Engineer: An arginine on a loop of TusB, from Enterobacterales, lies against several side chains of our nanobody, and I want to understand the site around it.

The target sequence is: MLYTVSRSPYQDDFNAMLGLISDTDDVLLIQNGVLLGINENRYLIELLRTGAGIYALEADIAARGLIEQISNRVQVIDYKGFVNLTVKHKQNFAW

The starting nanobody is: QVQLVESGGGLVQAGGSLRLSCAASGSGFSIHLMGWYRQAPGKQREVVATSDSGGKTEYADSVKGRFTISRDNDKNTVDLQMNNLKPEDTADYYCRAETITDNYFPSVYWGQGTQVTVSS

A model of the two together, with the target as the first chain:
């Protein structure tokens, strides 16, 4: 499953999302969802514990001035990488 | 395809040390992030330590000051030096690598794991 996250979730929504993610899934952070991938974000460590691949769209990071704040544990990808993630998975789920 | 092979696990007494090693093999890829995860019976998997290709490292709070990750980009290896081991460090330890191919296809690979047991 590819989980696309376009917003920073509230705590209860975040816990529900974590319960669905397995280590064969990928998480793609887009739009305001890229805020989950910055250093100091308290939810990032729990997201990493799922073992899922954690990705963030370069354009959305740059648009928010976050290039220096993104964690090295999050892989920054462009639109080619985004397309390849959507091809990799049979199902996509927008959170 | 990428294959990850772990080694170095075993039985050790509390206060002892172990060194885990992981080697990535294959062609047509570059590795962004390498690291170690662990899972104890009945517990959630947790990230232990990671190293990016530029040498930046991150550690779980529970292992800071005791564990050291090191990476060799020429050999595509990542090692975990574990010192002052405690019974709560007992777990299966898994190597994990995030890769991207020449066609910009991102992938995640896991090793099969190596068991570390710390006796009191």
């Amino acid at each position: 499953m590819l989980y696309t996250v376009s917003r920073s979730p509230y705590q209860d929504d975040f816990n529900a999302m974590l319960g669905l993610i397995s280590d064969t899934d990928d998480v793609l952070l887009i739009q305001n969802g890229v805020l989950l991938g910055i250093n100091e974000n308290r939810y990032l460590i729990e997201l990493l514990r799922t073992g899922a691949g954690i990705y963030a769209l370069e354009a959305d990071i740059a648009a928010r001035g976050l290039i220096e704040q993104i964690s090295n544990r999050v892989q920054v990808i462009d639109y080619k990488g985004f397309v390849n993630l959507t091809v990799k998975h049979k199902q996509n789920f927008a959170w | 395809q990428v294959q990850l092979v772990e080694s170095g696990g075993g039985l050790v007494q509390a206060g002892g040390s172990l060194r885990l090693s992981c080697a990535a093999s294959g062609s047509g890829f570059s590795i962004h992030l390498m690291g170690w995860y662990r899972q104890a019976p009945g517990k959630q998997r947790e990230v232990v330590a990671t190293s990016d290709s530029g040498g930046k490292t991150e550690y779980a709070d529970s292992v800071k000051g005791r564990f050291t990750i090191s990476r060799d980009n020429d050999k595509n290896t990542v090692d975990l030096q574990m010192n002052n081991l405690k019974p709560e460090d007992t777990a299966d330890y898994y190597c994990r690598a995030e890769t991207i191919t020449d066609n910009y296809f991102p992938s995640v690979y896991w090793g099969q794991g190596t068991q570390v047991t710390v006796s009191s």

Analyst: That is the target's Arg73, numbering each chain sequentially rather than by an antibody scheme. All structures and outcomes here are computed, with binding judged from predicted interfaces rather than measured.

Engineer: The first trial changes the binder's leucine 33 to methionine, in CDR1, where it rests against the target's Asn72 and Arg73. Does that make a better or a worse binder?

Analyst: A worse one, as predicted. The variant cannot be placed reliably, so its contacts are unknown. Methionine is also hydrophobic, but its longer, more flexible chain may fit this loop less snugly.

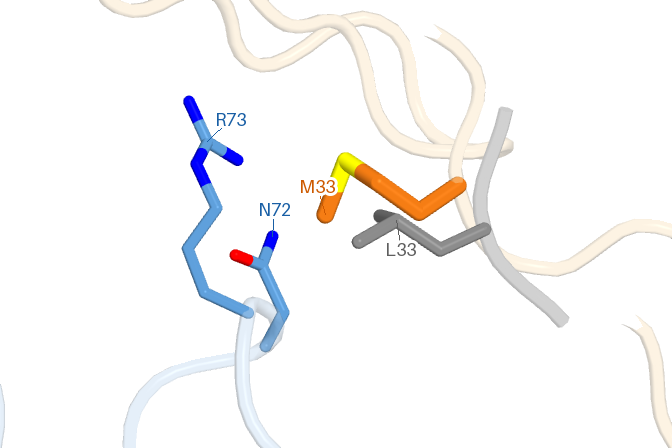
Leucine 33 to methionine by the target's Asn72 and Arg73, with the old side chain gray, the new one orange and target residues blue. In every panel, a dashed line is a polar contact in that particular model; a bond that most other predictions lack is treated as absent in the text.

Engineer: In CDR3, Pro106 sits against the target's Tyr55 and Leu85. Verdict on proline 106 to serine?

Analyst: Strongly detrimental in the prediction, with no dependable pose. Proline offers a nonpolar ring and restrains the backbone, and small, polar serine probably gives up both benefits.

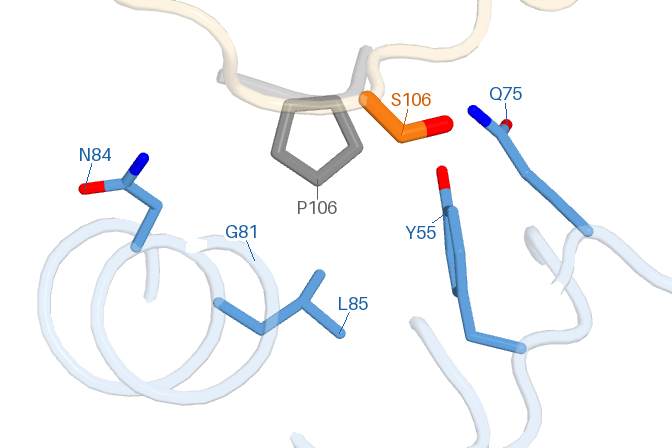
Proline 106 to serine, laid onto the earlier pose, near the target's Tyr55 and Leu85.

Engineer: Glu58 in CDR2 lies against the target's Asn72 and Arg73, forming a salt bridge with the arginine. Would glutamate 58 to tyrosine be worth keeping?

Analyst: No, predicted binding declines, and the pose becomes uncertain. An aromatic ring can stack on arginine, but here that seems a poor substitute for a negative charge.

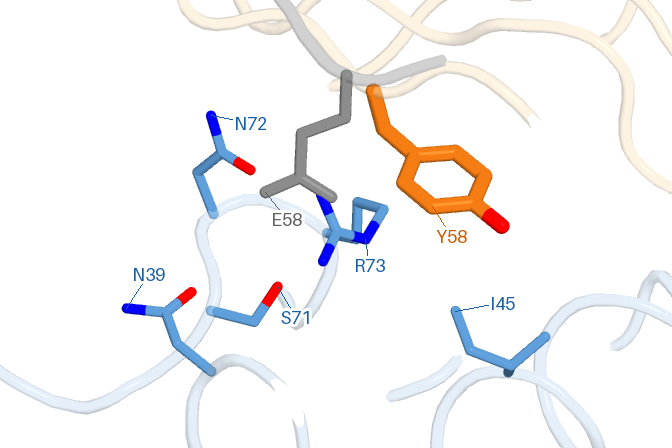
Glutamate 58 to tyrosine near the target's Asn72 and Arg73.

Engineer: Also in CDR2, Asp52 touches the target's Asn72. Is the binder better or worse after changing aspartate 52 to leucine?

Analyst: It is predicted to be worse, and no trustworthy pose emerges. Leucine is similar in size but cannot hydrogen bond through its side chain, which may matter beside an asparagine.

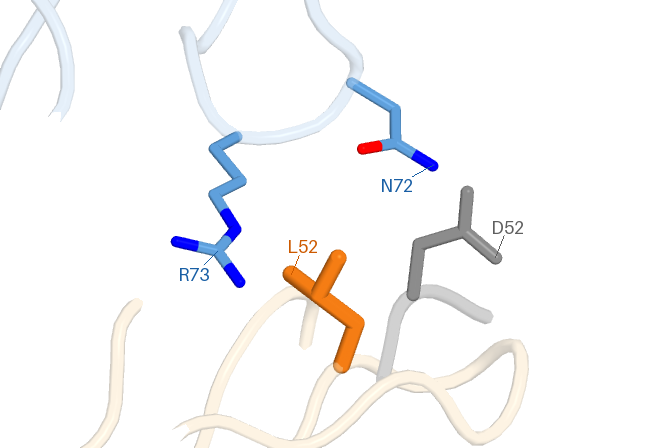
Aspartate 52 to leucine beside the target's Asn72 and Arg73.

Engineer: Lys56 in CDR2 leans on the target's Asn72 and shares a backbone hydrogen bond with it. Your verdict on lysine 56 to threonine?

Analyst: The prediction is sharply detrimental, leaving the binder's placement unclear. A short side chain that branches near the backbone might lack lysine's reach or alter the loop's shape.

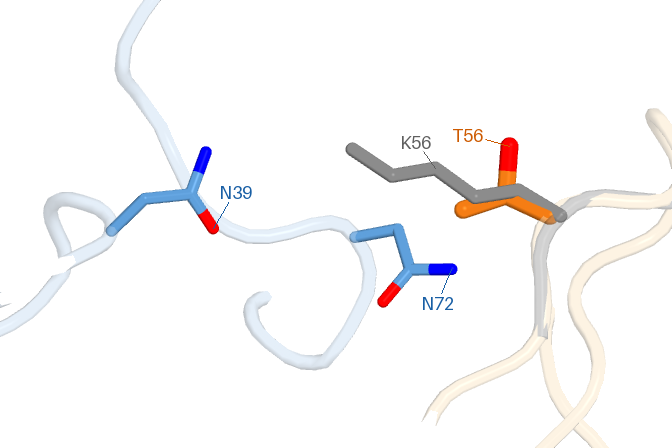
Threonine replacing lysine 56, laid onto the earlier pose, near the target's Asn39 and Asn72.

Engineer: Take that same lysine, against the target's Asn72. If we adopt lysine 56 to glutamate, is it worth keeping?

Analyst: No, computed binding falls steeply, again without a reliable pose. Glutamate keeps more length but reverses the charge, close to the binder's acidic Asp52 and Glu58. Since neutral threonine also suffers, repulsion cannot be the whole explanation.

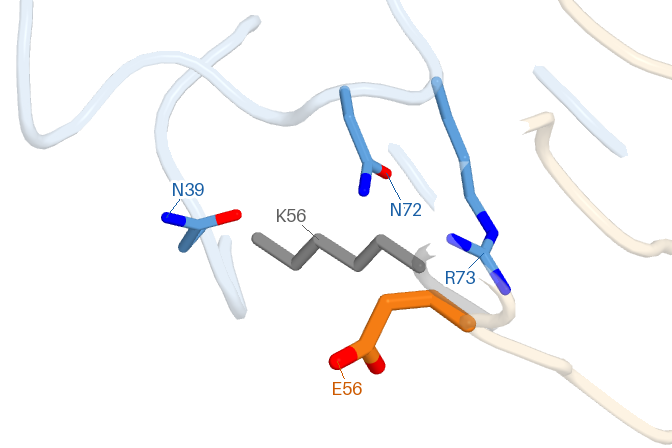
Lysine 56 to glutamate near the target's Asn39, Asn72 and Arg73.

Engineer: Tyr59 in CDR2 only grazes the target's Arg73. Does changing tyrosine 59 to asparagine give a better or a worse binder?

Analyst: Neither; predicted binding stays comparable. Asparagine brushes Arg73 just as lightly, suggesting the ring contributes little. The starting design remains the running best.

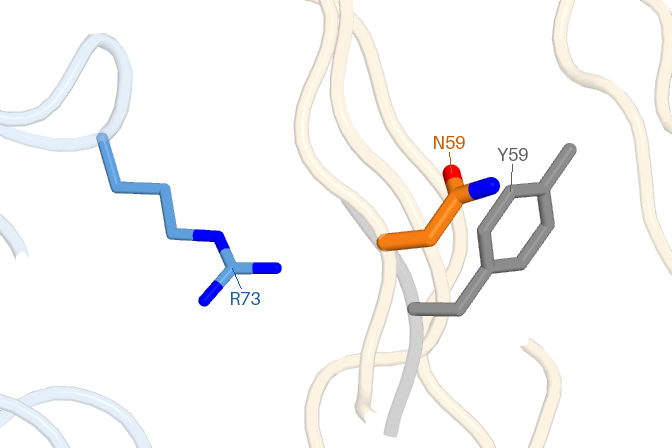
Tyrosine 59 to asparagine near the target's Arg73.

Engineer: Back to Glu58, with its packing on the target's loop and its salt bridge to Arg73. Verdict on glutamate 58 to threonine?

Analyst: Heavily detrimental, by prediction, and the pose is unresolved. Both replacements remove the charge, which points to the salt bridge. Threonine also has less reach than tyrosine, perhaps explaining the larger loss.

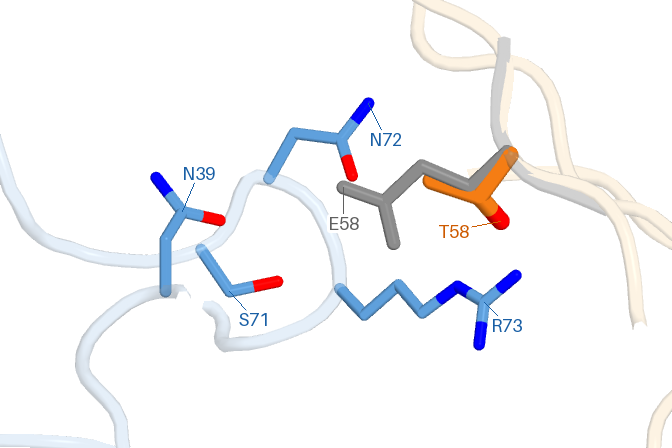
Glutamate 58 to threonine, laid onto the earlier pose, by the target's Asn72 and Arg73.

Engineer: Tyr59 again, at the fringe of the target's Arg73. Is tyrosine 59 to histidine worth adopting?

Analyst: Not especially; modelled binding barely changes, so the tyrosine stays. Histidine makes the same glancing contact, and the position appears tolerant.

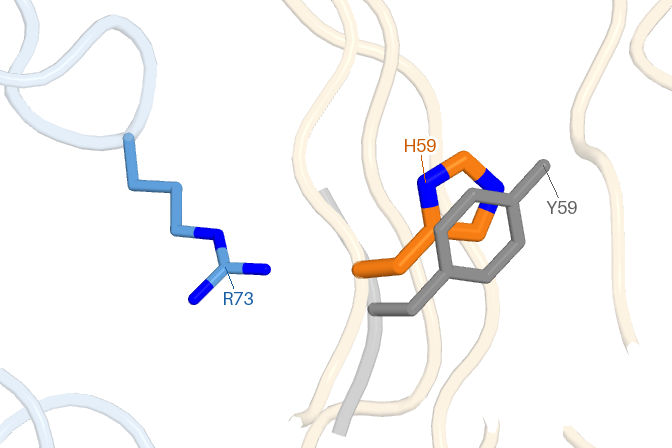
Tyrosine 59 to histidine near the target's Arg73.

Engineer: Tyr104 in CDR3 lies against the target's Ile77, Asp78, Lys80 and Gly81. It hydrogen bonds to the backbone of Asp78 and has a backbone hydrogen bond with Asn84. Can you assess tyrosine 104 to histidine?

Analyst: It gives a better predicted binder and becomes the running best. Histidine keeps the Lys80 packing and the Asn84 bond but drops the other contacts, while the binder's Asp52 stops packing against Asn72. Those losses do not explain a gain, though a smaller polar ring may sit more easily at the start of this helix.

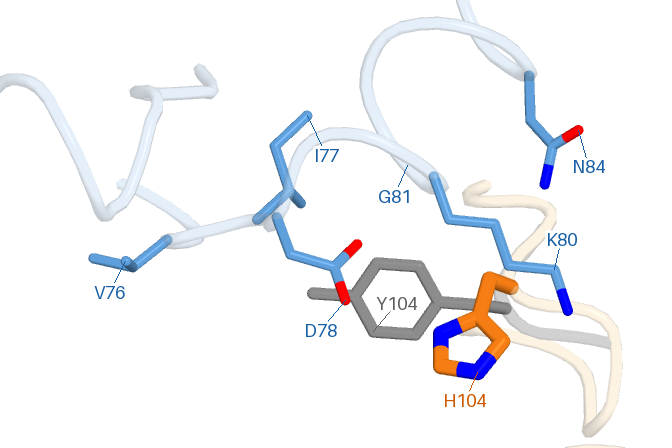
Tyrosine 104 to histidine among the target's Asp78, Lys80, Gly81 and Asn84.

Engineer: With His104 carried forward, consider Ser107 in CDR3, which just skims the target's Tyr55 and Lys88. Verdict on serine 107 to asparagine?

Analyst: Greatly beneficial in the prediction, so it joins the running best. Asparagine hydrogen bonds to Lys88, and the binder's His104 gains a hydrogen bond to Asp78, although its Gln44 loses one to the target's Arg49. The longer amide probably reaches the lysine where serine falls short, and may help settle CDR3 along the helix.

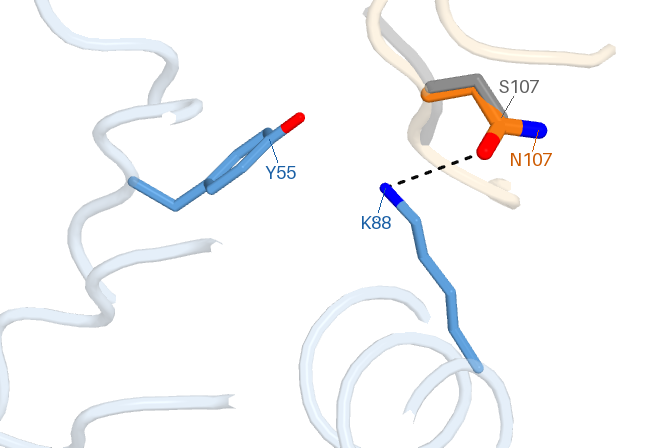
Serine 107 to asparagine beside the target's Tyr55 and Lys88.

Engineer: In this running best, Lys56 still rests on the target's Asn72. Would lysine 56 to asparagine be worth keeping?

Analyst: No, expected binding declines. Asparagine makes only faint contact with Asn72 and Arg73. The binder's Thr50 and the backbone of its Thr57 gain hydrogen bonds to Arg73, evidently without compensating. Every replacement tried here is shorter and lacks the positive charge, so either property could matter.

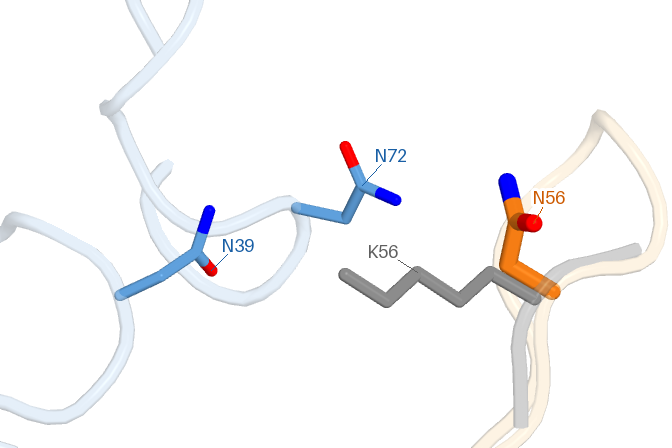
Lysine 56 to asparagine near the target's Asn39 and Asn72.

Engineer: Glu98 in CDR3 lightly touches the target's Gly53, Ile54, Arg73 and Gln75. Better or worse with glutamate 98 to aspartate?

Analyst: Better, as predicted, and it is carried forward with His104 and Asn107. Aspartate grazes only Gln75, and the binder's Thr50 gains a hydrogen bond to Arg73. Meanwhile the binder's Tyr37 loses its hydrogen bond to the target's Leu48 backbone, and Lys56 comes off Asn72, so that contact alone cannot explain lysine's value. The shorter acid may let the surfaces settle together, but the contacts give no clear answer.

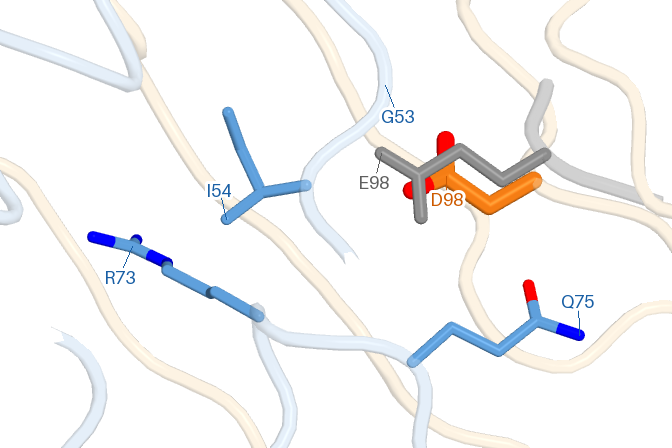
Glutamate 98 to aspartate near the target's Gly53, Ile54, Arg73 and Gln75.

Engineer: Leu33 still sits against the target's Asn72 and Arg73. What is the verdict on leucine 33 to threonine?

Analyst: Severely detrimental in the prediction, with no credible pose. Threonine is smaller and more polar, so it probably covers less of the loop.

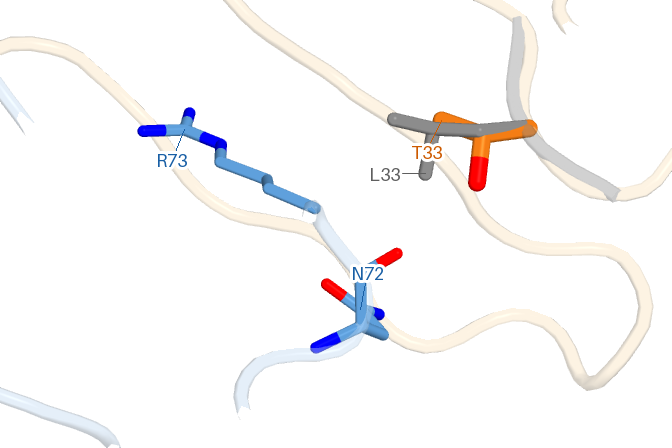
Leucine 33 to threonine, laid onto the earlier pose, by the target's Asn72 and Arg73.

Engineer: Thr99 in CDR3 has only slight contact with the target's Gln75. If we adopt threonine 99 to tryptophan, should we keep it?

Analyst: No, predicted binding drops a long way. Tryptophan still only brushes Gln75, and the binder's His104 loses its hydrogen bond to Asp78. The bulky ring may disturb CDR3 while finding nothing useful to pack against.

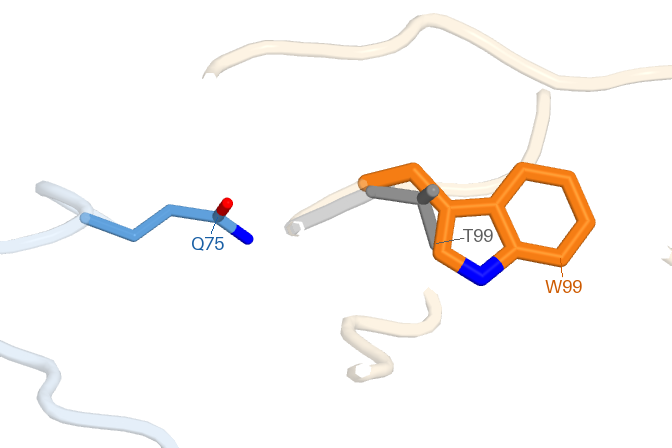
Threonine 99 to tryptophan near the target's Gln75.

Engineer: At Leu33, against the target's Asn72 and Arg73, does changing leucine 33 to tyrosine make a better or a worse binder?

Analyst: A far worse one is predicted, and its placement is uncertain. With methionine, threonine and tyrosine all losing, the likely preference is for leucine's particular size and shape.

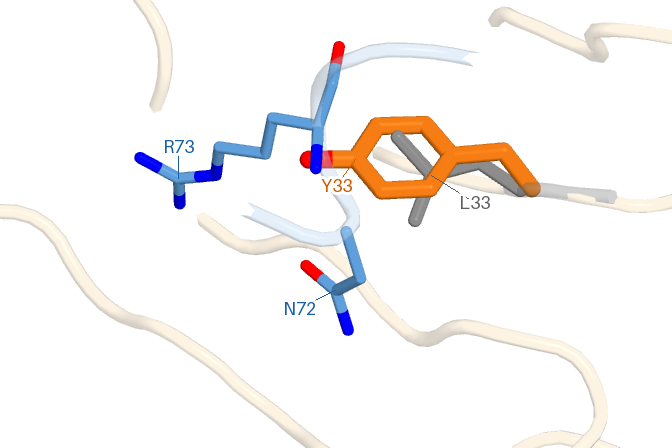
Leucine 33 to tyrosine, laid onto the earlier pose, by the target's Asn72 and Arg73.

Engineer: Which design comes out best overall?

Analyst: The one combining tyrosine 104 to histidine, serine 107 to asparagine and glutamate 98 to aspartate, all in CDR3. It is predicted to bind far better than the start, with a confidently modelled interface.

Its sequence is: QVQLVESGGGLVQAGGSLRLSCAASGSGFSIHLMGWYRQAPGKQREVVATSDSGGKTEYADSVKGRFTISRDNDKNTVDLQMNNLKPEDTADYYCRADTITDNHFPNVYWGQGTQVTVSS

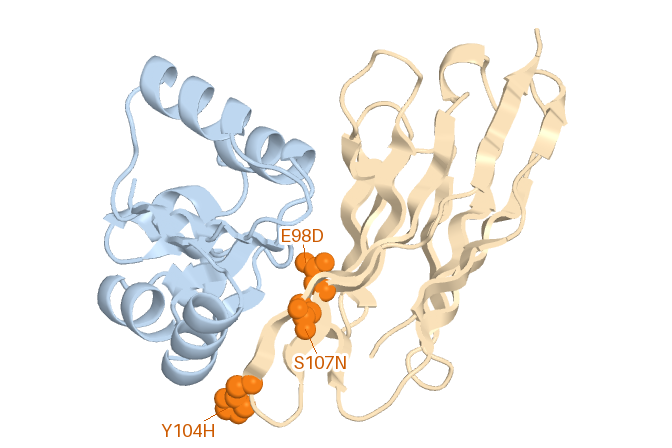
The final complex, with the target pale blue, the binder pale orange and the changed side chains as orange spheres.

Engineer: So what does this target want from a binder?

Analyst: At the target's Asn72 and Arg73 loop, the predictions favor leucine at binder position 33, an acid at 58 for the salt bridge, aspartate at 52 and lysine at 56, with His32 and Thr50 adding hydrogen bonds. Along the helix, they favor a compact polar ring at 104 for Asp78 and Lys80, proline at 106 against Tyr55 and Leu85, and an amide at 107 reaching Lys88. The shorter acid is preferred at 98, while 59 tolerates change.

The binder's Phe105 against Asn84 and Lys88, Arg45 paired with Asp23, and Arg96 bonded to the backbone of Gly51 and Ala52 also support the modelled interface, though no trial tests them. The predictions argue against resizing Leu33, removing the charge at 58, making 52 hydrophobic, replacing Lys56 or Pro106, and adding bulk at 99.